# Editing an antibody against a biotin carboxyl carrier protein

The target, biotin carboxyl carrier protein of acetyl-CoA carboxylase from Actinomycetes: MSDVRCPLPGIFHTRPGPGKEPFVLCGDRIEAGAAIGIVEVMKQFTEIRSDVSGTVVSINVADGGTVLPGAVLIVVEED

The starting antibody Fv, with heavy and light variable domains: VH: QVQLQQSGAELVKPGASVKISCKASGVSFTKYRFNWVKQRPGKGLEWIGQINAGSGRTNYNGKFKGKATLTADKSSSTAYMQLSSLSSEDSAVYFCARFDLERGGPAMDYWGQGTSVTVSS VL: DIQMTQTTSSLSASLGDRVTISCRASQDIYNNLNWYQQKPDGTVKLLIYYADKLQSGVPSRFSGSGSGTDYSLTISNLEQEDIATYFCQQYNSLPWTFGGGTKLEIK

Predicted structure:
Amino acid sequence: MSDVRCPLPGIFHTRPGPGKEPFVLCGDRIEAGAAIGIVEVMKQFTEIRSDVSGTVVSINVADGGTVLPGAVLIVVEED
Amino acid sequence: QVQLQQSGAELVKPGASVKISCKASGVSFTKYRFNWVKQRPGKGLEWIGQINAGSGRTNYNGKFKGKATLTADKSSSTAYMQLSSLSSEDSAVYFCARFDLERGGPAMDYWGQGTSVTVSS
Amino acid sequence: DIQMTQTTSSLSASLGDRVTISCRASQDIYNNLNWYQQKPDGTVKLLIYYADKLQSGVPSRFSGSGSGTDYSLTISNLEQEDIATYFCQQYNSLPWTFGGGTKLEIK
């Protein structure tokens, strides 16, 4: 199990935009480099990417939730 | 209209296997994931696992790994669950349900009618 | 595994009442929670997704609320058709898990 952690403080967005599908959900297979969310800092948006490949087994952040650096965003069961 | 039609009731002997079907109509089958849920009489619901109908990828609840096998046939728009080494604990109603990501949120938005499996000693 | 607890297994109410069904997770599930209705004939229907979003075609007398570990389904102006068992379900962590259900009866 590997944690994907937030590198920035801000507001976390689970979707790339209104009405769009979430970046990831529990059960998704992802590759390293895949976008998993966006952090908004003072109206600047940064995509957060996984550094591991595997299956998303939990999501530890709410859409619109406040995050700090080091916060666990998702847990991945690595290949 | 989206409909999930499951195969009929099964009466089986201990140690046997059974394969339940879930035929989807009114939907682009390969765009969705299909979940299987167990309900014993007087018990709650247990998630068995899911299959992505497009990729064939599966995720299992560890309690059902080795018990349940999920497959999908794109040509017939049908998801299948095989239960092996049946025992009385497997007597239940089994549901298939479509998992939708697009318009609402991650939820099982359409459910089949359920398939009753009775394991007789 | 995340345990989902619905402490009230059975509930009786009158037509027109407002009822609240509670659901508690064993850990934070970050609003990744759905509510389902199972009618006496066994048919299952999605009511609420992502804790408080009303599924298309579901009457507005149904609403969801909560955050963290504590979530609720509220039914206003109970109608005869609301006789059913109600289940919460978390999709935050594998394996996905359901509450034990709350059976609603009309007096």

The site centred on two stretches of target strand and loop, Arg15 to Asp28 and Val56 to Asp63. The heavy chain initially covered the first, packing around target Leu25 and forming a salt bridge with Asp28. The light chain lay mainly along the second, hydrogen bonding to its backbone.

Every structure and binding outcome here was computed, with nothing measured in a laboratory. Residues are numbered sequentially along each chain, without an antibody numbering scheme.

## Step 1: Light Y30M

Light Y30M gave a poorer predicted binder than the starting design, which remained the running best. Light Tyr30, in CDR-L1, had rested against target Asn60, Val61 and Ala62. The variant had no reliable pose, perhaps because flexible methionine could not replace a broad, flat ring.

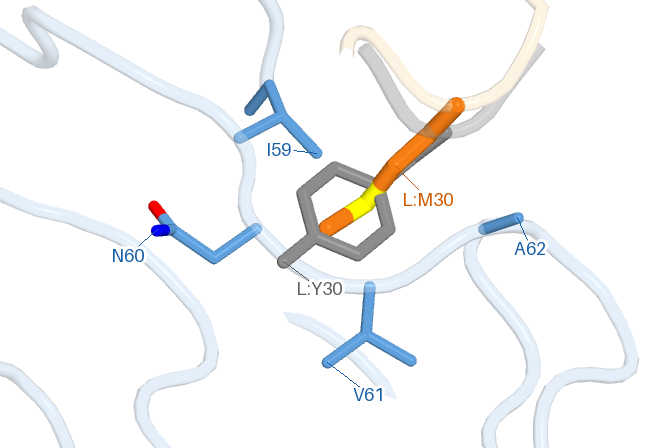
Light Y30M beside target Asn60, Val61 and Ala62, with the old side chain gray, the new one orange and target residues blue. Each close-up shows one of several predicted models, with close polar atoms joined by dashes; the discussion ignores those that don't recur across predictions.

## Step 2: Light N32D + L94N

The predicted effect of light N32D + L94N was negative. Light Asn32 had only grazed target Ile59, while light Leu94, in CDR-L3, had packed against target Cys26 and bonded backbone to backbone with Val57. The variant could not be placed confidently. Either the added charge or the lost hydrophobic packing could have been responsible.

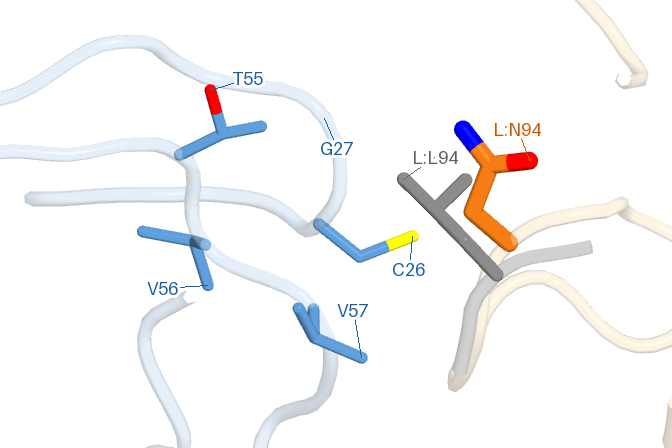
Light L94N beside target Cys26 and Val57.

## Step 3: Light L94H

On its own, light L94H made a poorer predicted binder. No dependable pose emerged to show what became of the contacts with target Cys26 and Val57. This nonpolar patch probably suited leucine better than a polar ring.

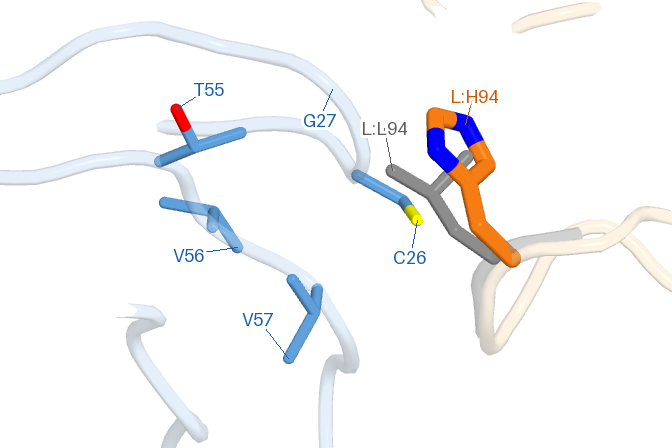
Light L94H near target Cys26, Gly27 and Val57.

## Step 4: Heavy L101F

Heavy L101F was roughly neutral for predicted binding and was not kept. In CDR-H3, leucine had packed against target Leu25. Phenylalanine also reached Glu21 and Pro22, and its backbone bonded to target Arg15, while heavy Arg33 gained contact with target Leu25. The contacts did not explain why this broader footprint brought no benefit.

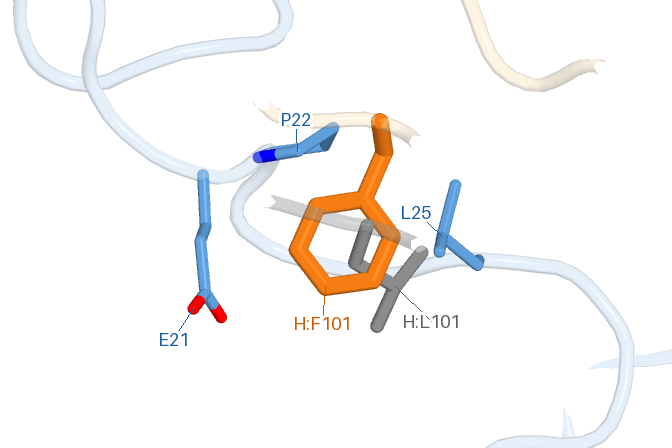
Heavy L101F with target Glu21, Pro22 and Leu25.

## Step 5: Light Y30Q + Y50R

Light Y30Q + Y50R produced a much poorer predicted binder. Light Tyr30 had covered target Asn60 to Ala62, and light Tyr50, in CDR-L2, had leaned on target Asp63 and bonded to its backbone. With both rings gone, the pose was uncertain. Any attraction between arginine and that aspartate apparently failed to compensate.

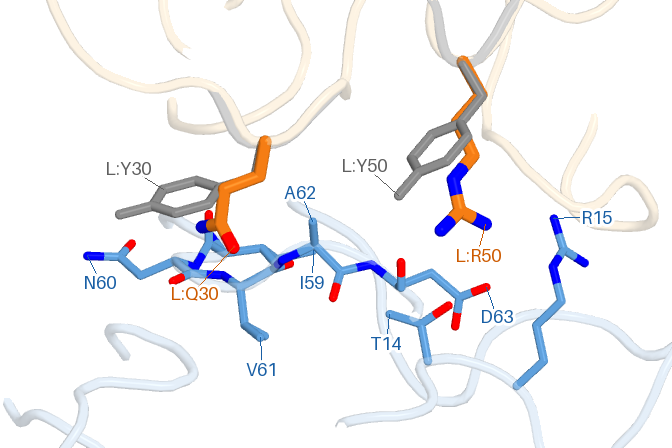
Light Y30Q + Y50R laid onto the earlier pose, near target Arg15 and Asn60 to Asp63.

## Step 6: Heavy R33L + F99E

Heavy R33L + F99E had a strongly negative predicted effect. Heavy Arg33, in CDR-H1, had supplied the salt bridge to target Asp28, and heavy Phe99 had packed against target Leu25. No convincing pose remained. Removing a positive charge and adding a negative one plausibly clashed with this acidic region, though neither edit was tested alone.

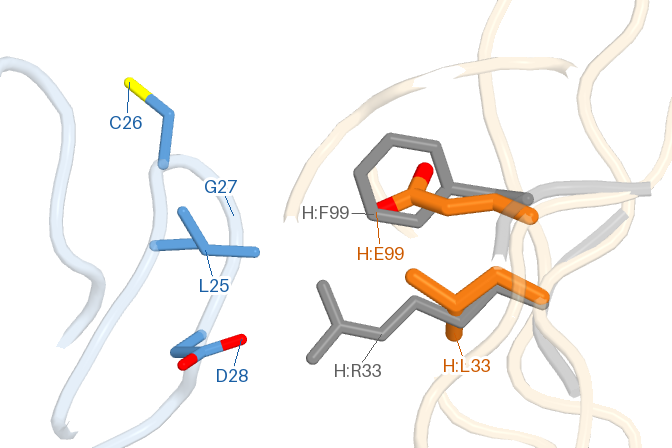
Heavy R33L + F99E laid onto the earlier pose, beside target Leu25 to Asp28.

## Step 7: Heavy E102L + light N92S

Heavy E102L + light N92S yielded a much better predicted binder and became the running best. Heavy Glu102 had pressed against target Glu21, putting like charges together. Leucine removed that pairing, and its backbone bonded to target Arg15. Light Ser92 preserved asparagine's main-chain and side-chain hydrogen bonds to the backbone of target Ile59.

Nearby, heavy Leu101 gained packing against target Glu21, and light Ser93 bonded to the backbone of target Val57. Relief of repulsion was a plausible explanation, but the smaller serine may also have helped.

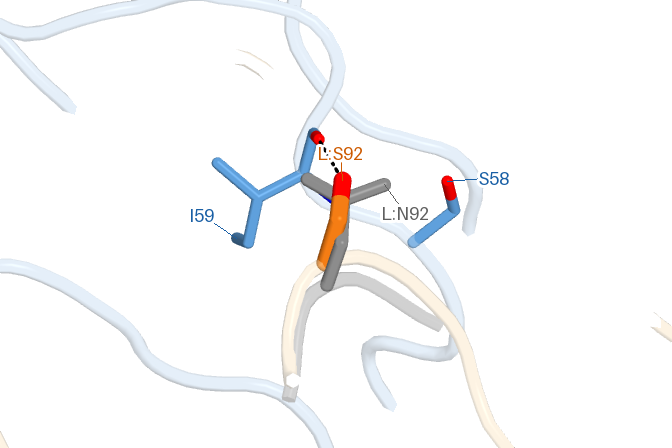
Light N92S beside target Ser58 and Ile59.

## Step 8: Light Y50W + L94R

With light Y50W + L94R, the predicted effect was sharply negative. Tryptophan lost tyrosine's bond to the backbone of target Asp63 and found no stable partner. In a changed pose, light Arg94 contacted target Met1 and formed a salt bridge with Asp3, apparently a poor exchange for leucine's hold on Cys26 and Val57.

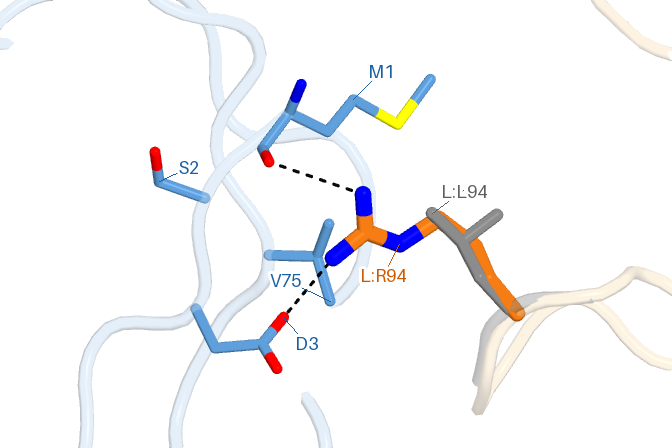
Light L94R near target Met1 and Asp3, with the old binder laid onto the new pose.

## Step 9: Light Y30T + L94F

Light Y30T + L94F was a far poorer predicted binder than the running best. The original residues had packed against target Asn60 to Ala62 and against Cys26 and Val57, whereas the variant had no trustworthy placement. Threonine may have been too small, phenylalanine too bulky, or both.

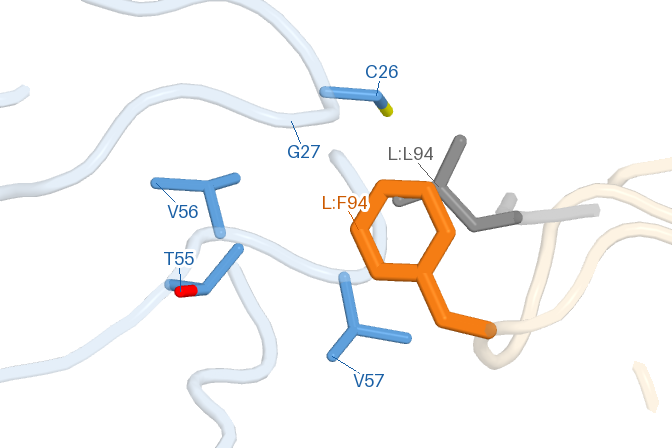
Light L94F beside target Cys26, Val56 and Val57.

## Step 10: Heavy R57K + light N32Q

The predicted effect of heavy R57K + light N32Q was positive, and both edits joined the running best. Heavy Arg57, in CDR-H2, had touched target Arg29, while lysine made no lasting contact. Light Asn32 had only brushed target Ile59 and Val61, but glutamine packed against Ile59 and bonded to its backbone. Its extra carbon probably brought the amide within reach, although the paired edits left the credit unresolved.

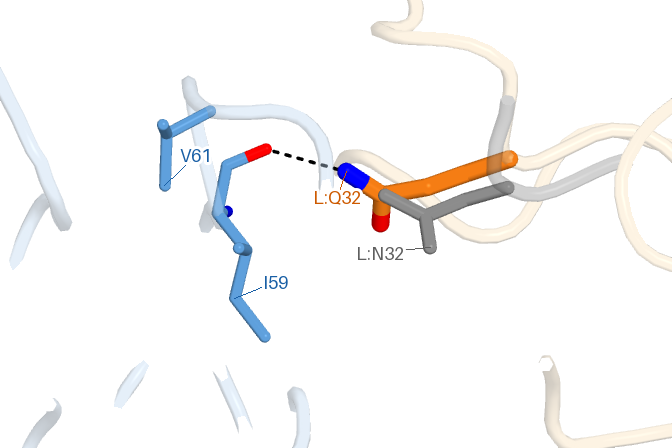
Light N32Q with target Ile59 and Val61.

## Step 11: Heavy G104L

Heavy G104L resulted in a poorer predicted binder. Glycine had scarcely met target Arg15, whereas leucine bonded to it through the loop backbone. Light Ser93 gained a bond to target Ser58, but light Trp96 lost its packing against target Cys26. Replacing a flexible glycine may have shifted the fit beyond CDR-H3.

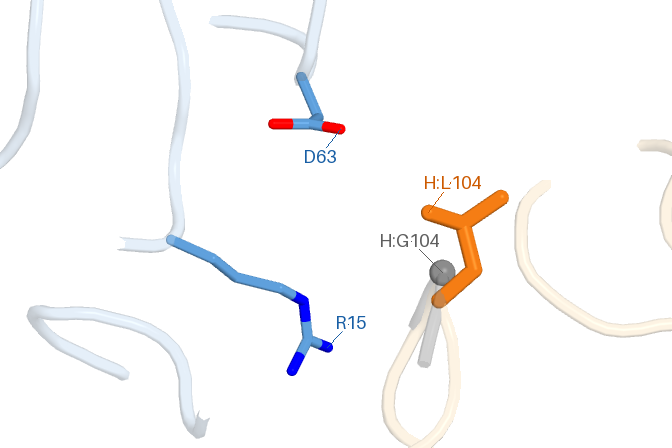
Heavy G104L near target Arg15 and Asp63.

## Step 12: Heavy L102R

Heavy L102R made a better predicted binder and was carried forward. In the running best, leucine had by then only skimmed target Arg15, while arginine packed against target Glu21. No salt bridge appeared, but the progression from acidic to neutral to basic suggested that complementary charge helped here.

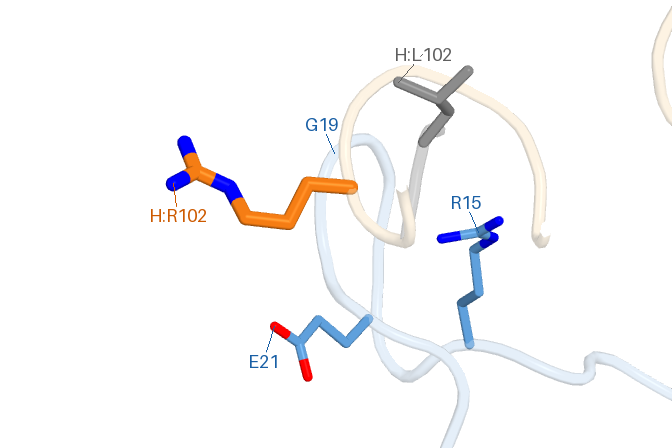
Heavy L102R near target Arg15 and Glu21, with the old binder laid onto the new pose.

## Step 13: Heavy R33W + light L94I

A large negative predicted effect followed heavy R33W + light L94I. The pose changed, with heavy Trp33 lying against target Met1 and Val57 instead of pairing with Asp28. Light Ile94 left target Cys26 and Val57 to pack against Asn60 and bond backbone to backbone with Ile59. Either the missing salt bridge or isoleucine's different branching could have prompted the shift.

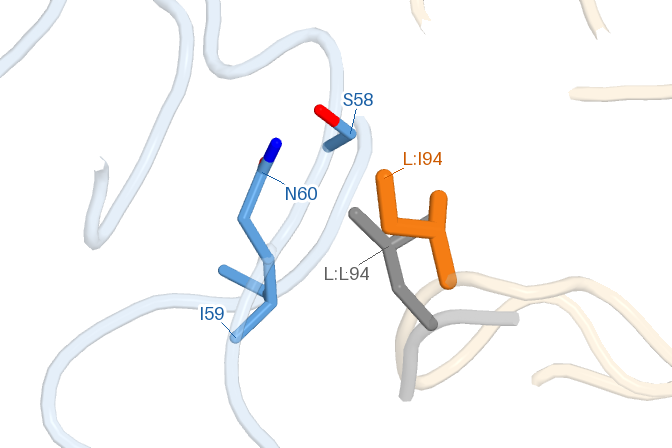
Light L94I near target Ile59 and Asn60, with the old binder laid onto the new pose.

## Step 14: Light S92Y + L94Y

Light S92Y + L94Y gave a much poorer predicted binder. Serine and leucine had held CDR-L3 against the target backbone at Ile59 and Val57. The variant's pose was unresolved, possibly because large rings prevented the close approach that backbone pairing requires.

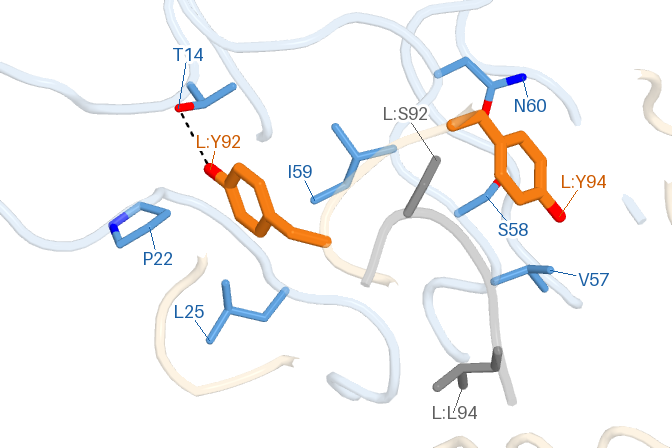
Light S92Y + L94Y with target Leu25 and Val57 to Asn60.

## Step 15: Light Y30H + S92G

For light Y30H + S92G, the predicted effect was strongly negative. Histidine retained the packing against target Asn60 to Ala62 and added a bond to the Asn60 backbone. Glycine kept the main-chain bond to target Ile59 but lacked serine's side-chain bond.

Elsewhere, heavy Gly104 and Gly105 lost their bonds to target Arg15, as did light Gln32 to target Val61. Together, the edits seemed to loosen the wider interface.

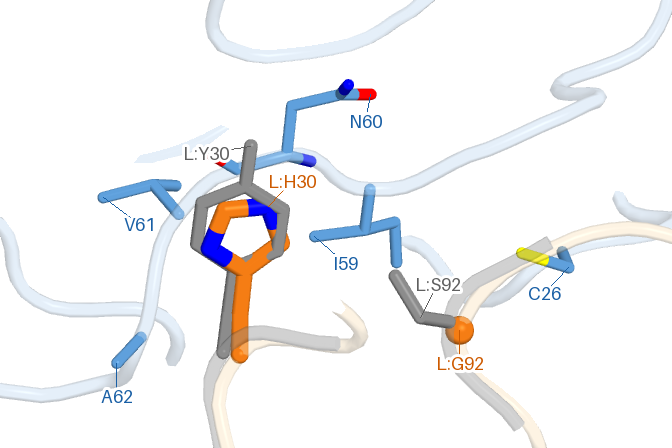
Light Y30H + S92G beside target Ile59 to Ala62.

## Step 16: Heavy R33F + F99D

Heavy R33F + F99D produced a far poorer predicted binder. Phenylalanine merely grazed target Gly27 and Asp28 where arginine had formed a salt bridge. Heavy Phe99 had only lightly touched target Leu25, and aspartate found no consistent contact. Heavy Leu101 and Gly104 also lost their bonds to target Arg15, and the former came away from target Glu21. As in step 6, a more negative binder surface probably suited this region badly.

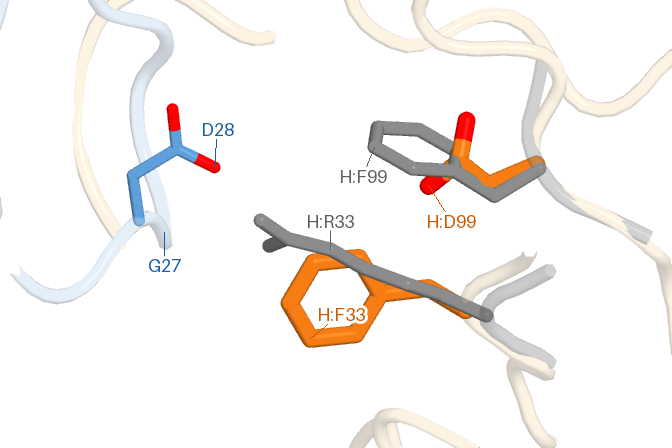
Heavy R33F + F99D near target Gly27 and Asp28, with the old binder laid onto the new pose.

## Step 17: Heavy G105K + light S92I

The predicted effect of heavy G105K + light S92I was large and negative. Glycine's backbone had bonded to target Arg15, and serine to target Ile59, but the variant could not be positioned reliably. Lysine may have constrained its loop, while isoleucine added bulk without a hydrogen-bonding side chain.

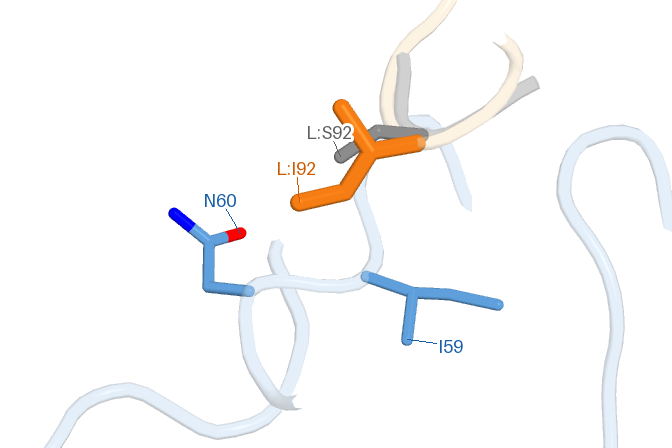
Light S92I beside target Ile59 and Asn60.

## Step 18: Light S92D

Light S92D alone made a much poorer predicted binder. Serine, like asparagine before it, had bonded through its side chain to the backbone of target Ile59, whereas aspartate left the pose in doubt. Both earlier side chains can donate a hydrogen bond and charged aspartate cannot, which offered a likely explanation.

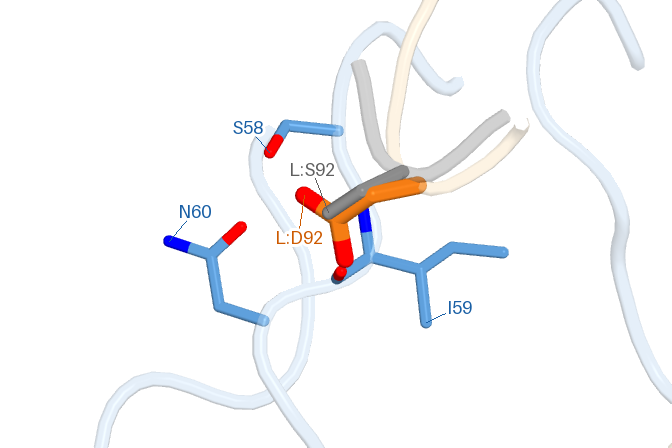
Light S92D laid onto the earlier pose, beside target Ser58, Ile59 and Asn60.

## The resulting design

The overall best came from step 12 and was a much better predicted binder than the start, with a confidently modelled interface. It carried heavy R57K + E102R and light N32Q + N92S.

Its sequence: VH: QVQLQQSGAELVKPGASVKISCKASGVSFTKYRFNWVKQRPGKGLEWIGQINAGSGKTNYNGKFKGKATLTADKSSSTAYMQLSSLSSEDSAVYFCARFDLRRGGPAMDYWGQGTSVTVSS VL: DIQMTQTTSSLSASLGDRVTISCRASQDIYNQLNWYQQKPDGTVKLLIYYADKLQSGVPSRFSGSGSGTDYSLTISNLEQEDIATYFCQQYSSLPWTFGGGTKLEIK

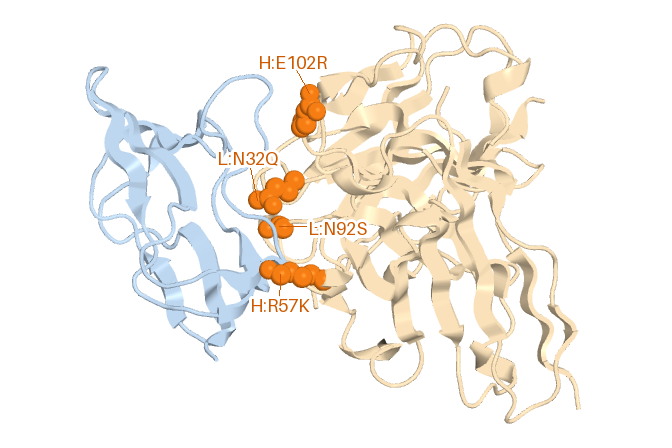
The whole final complex, with the target pale blue, the binder pale orange and side chains that differ from the start as orange spheres.

## What this target wants from a binder

The predictions favored a light chain that hydrogen bonded to the target's exposed backbone. That meant a small donor such as light Ser92 at target Ile59, the longer amide of light Gln32 reaching target Ile59 and Val61, and light Tyr50 at target Asp63. Packing was best supplied by the ring of light Tyr30 over target Asn60 to Ala62, and by light Leu94 against target Cys26 and Val57.

On the heavy chain, they favored Arg33 and Arg102 facing the target's acidic Asp28 and Glu21. Nonpolar heavy Leu101 and Pro106 covered target Leu25, while heavy Gly104 and Gly105 offered their backbones to target Arg15.

They disfavored acidic residues facing that region, replacement of those glycines, and bulk or negative charge at light position 92. Every design that replaced heavy Arg33, light Tyr30, light Tyr50 or light Leu94 was a poorer predicted binder, although only light Tyr30 and Leu94 were tested with single edits.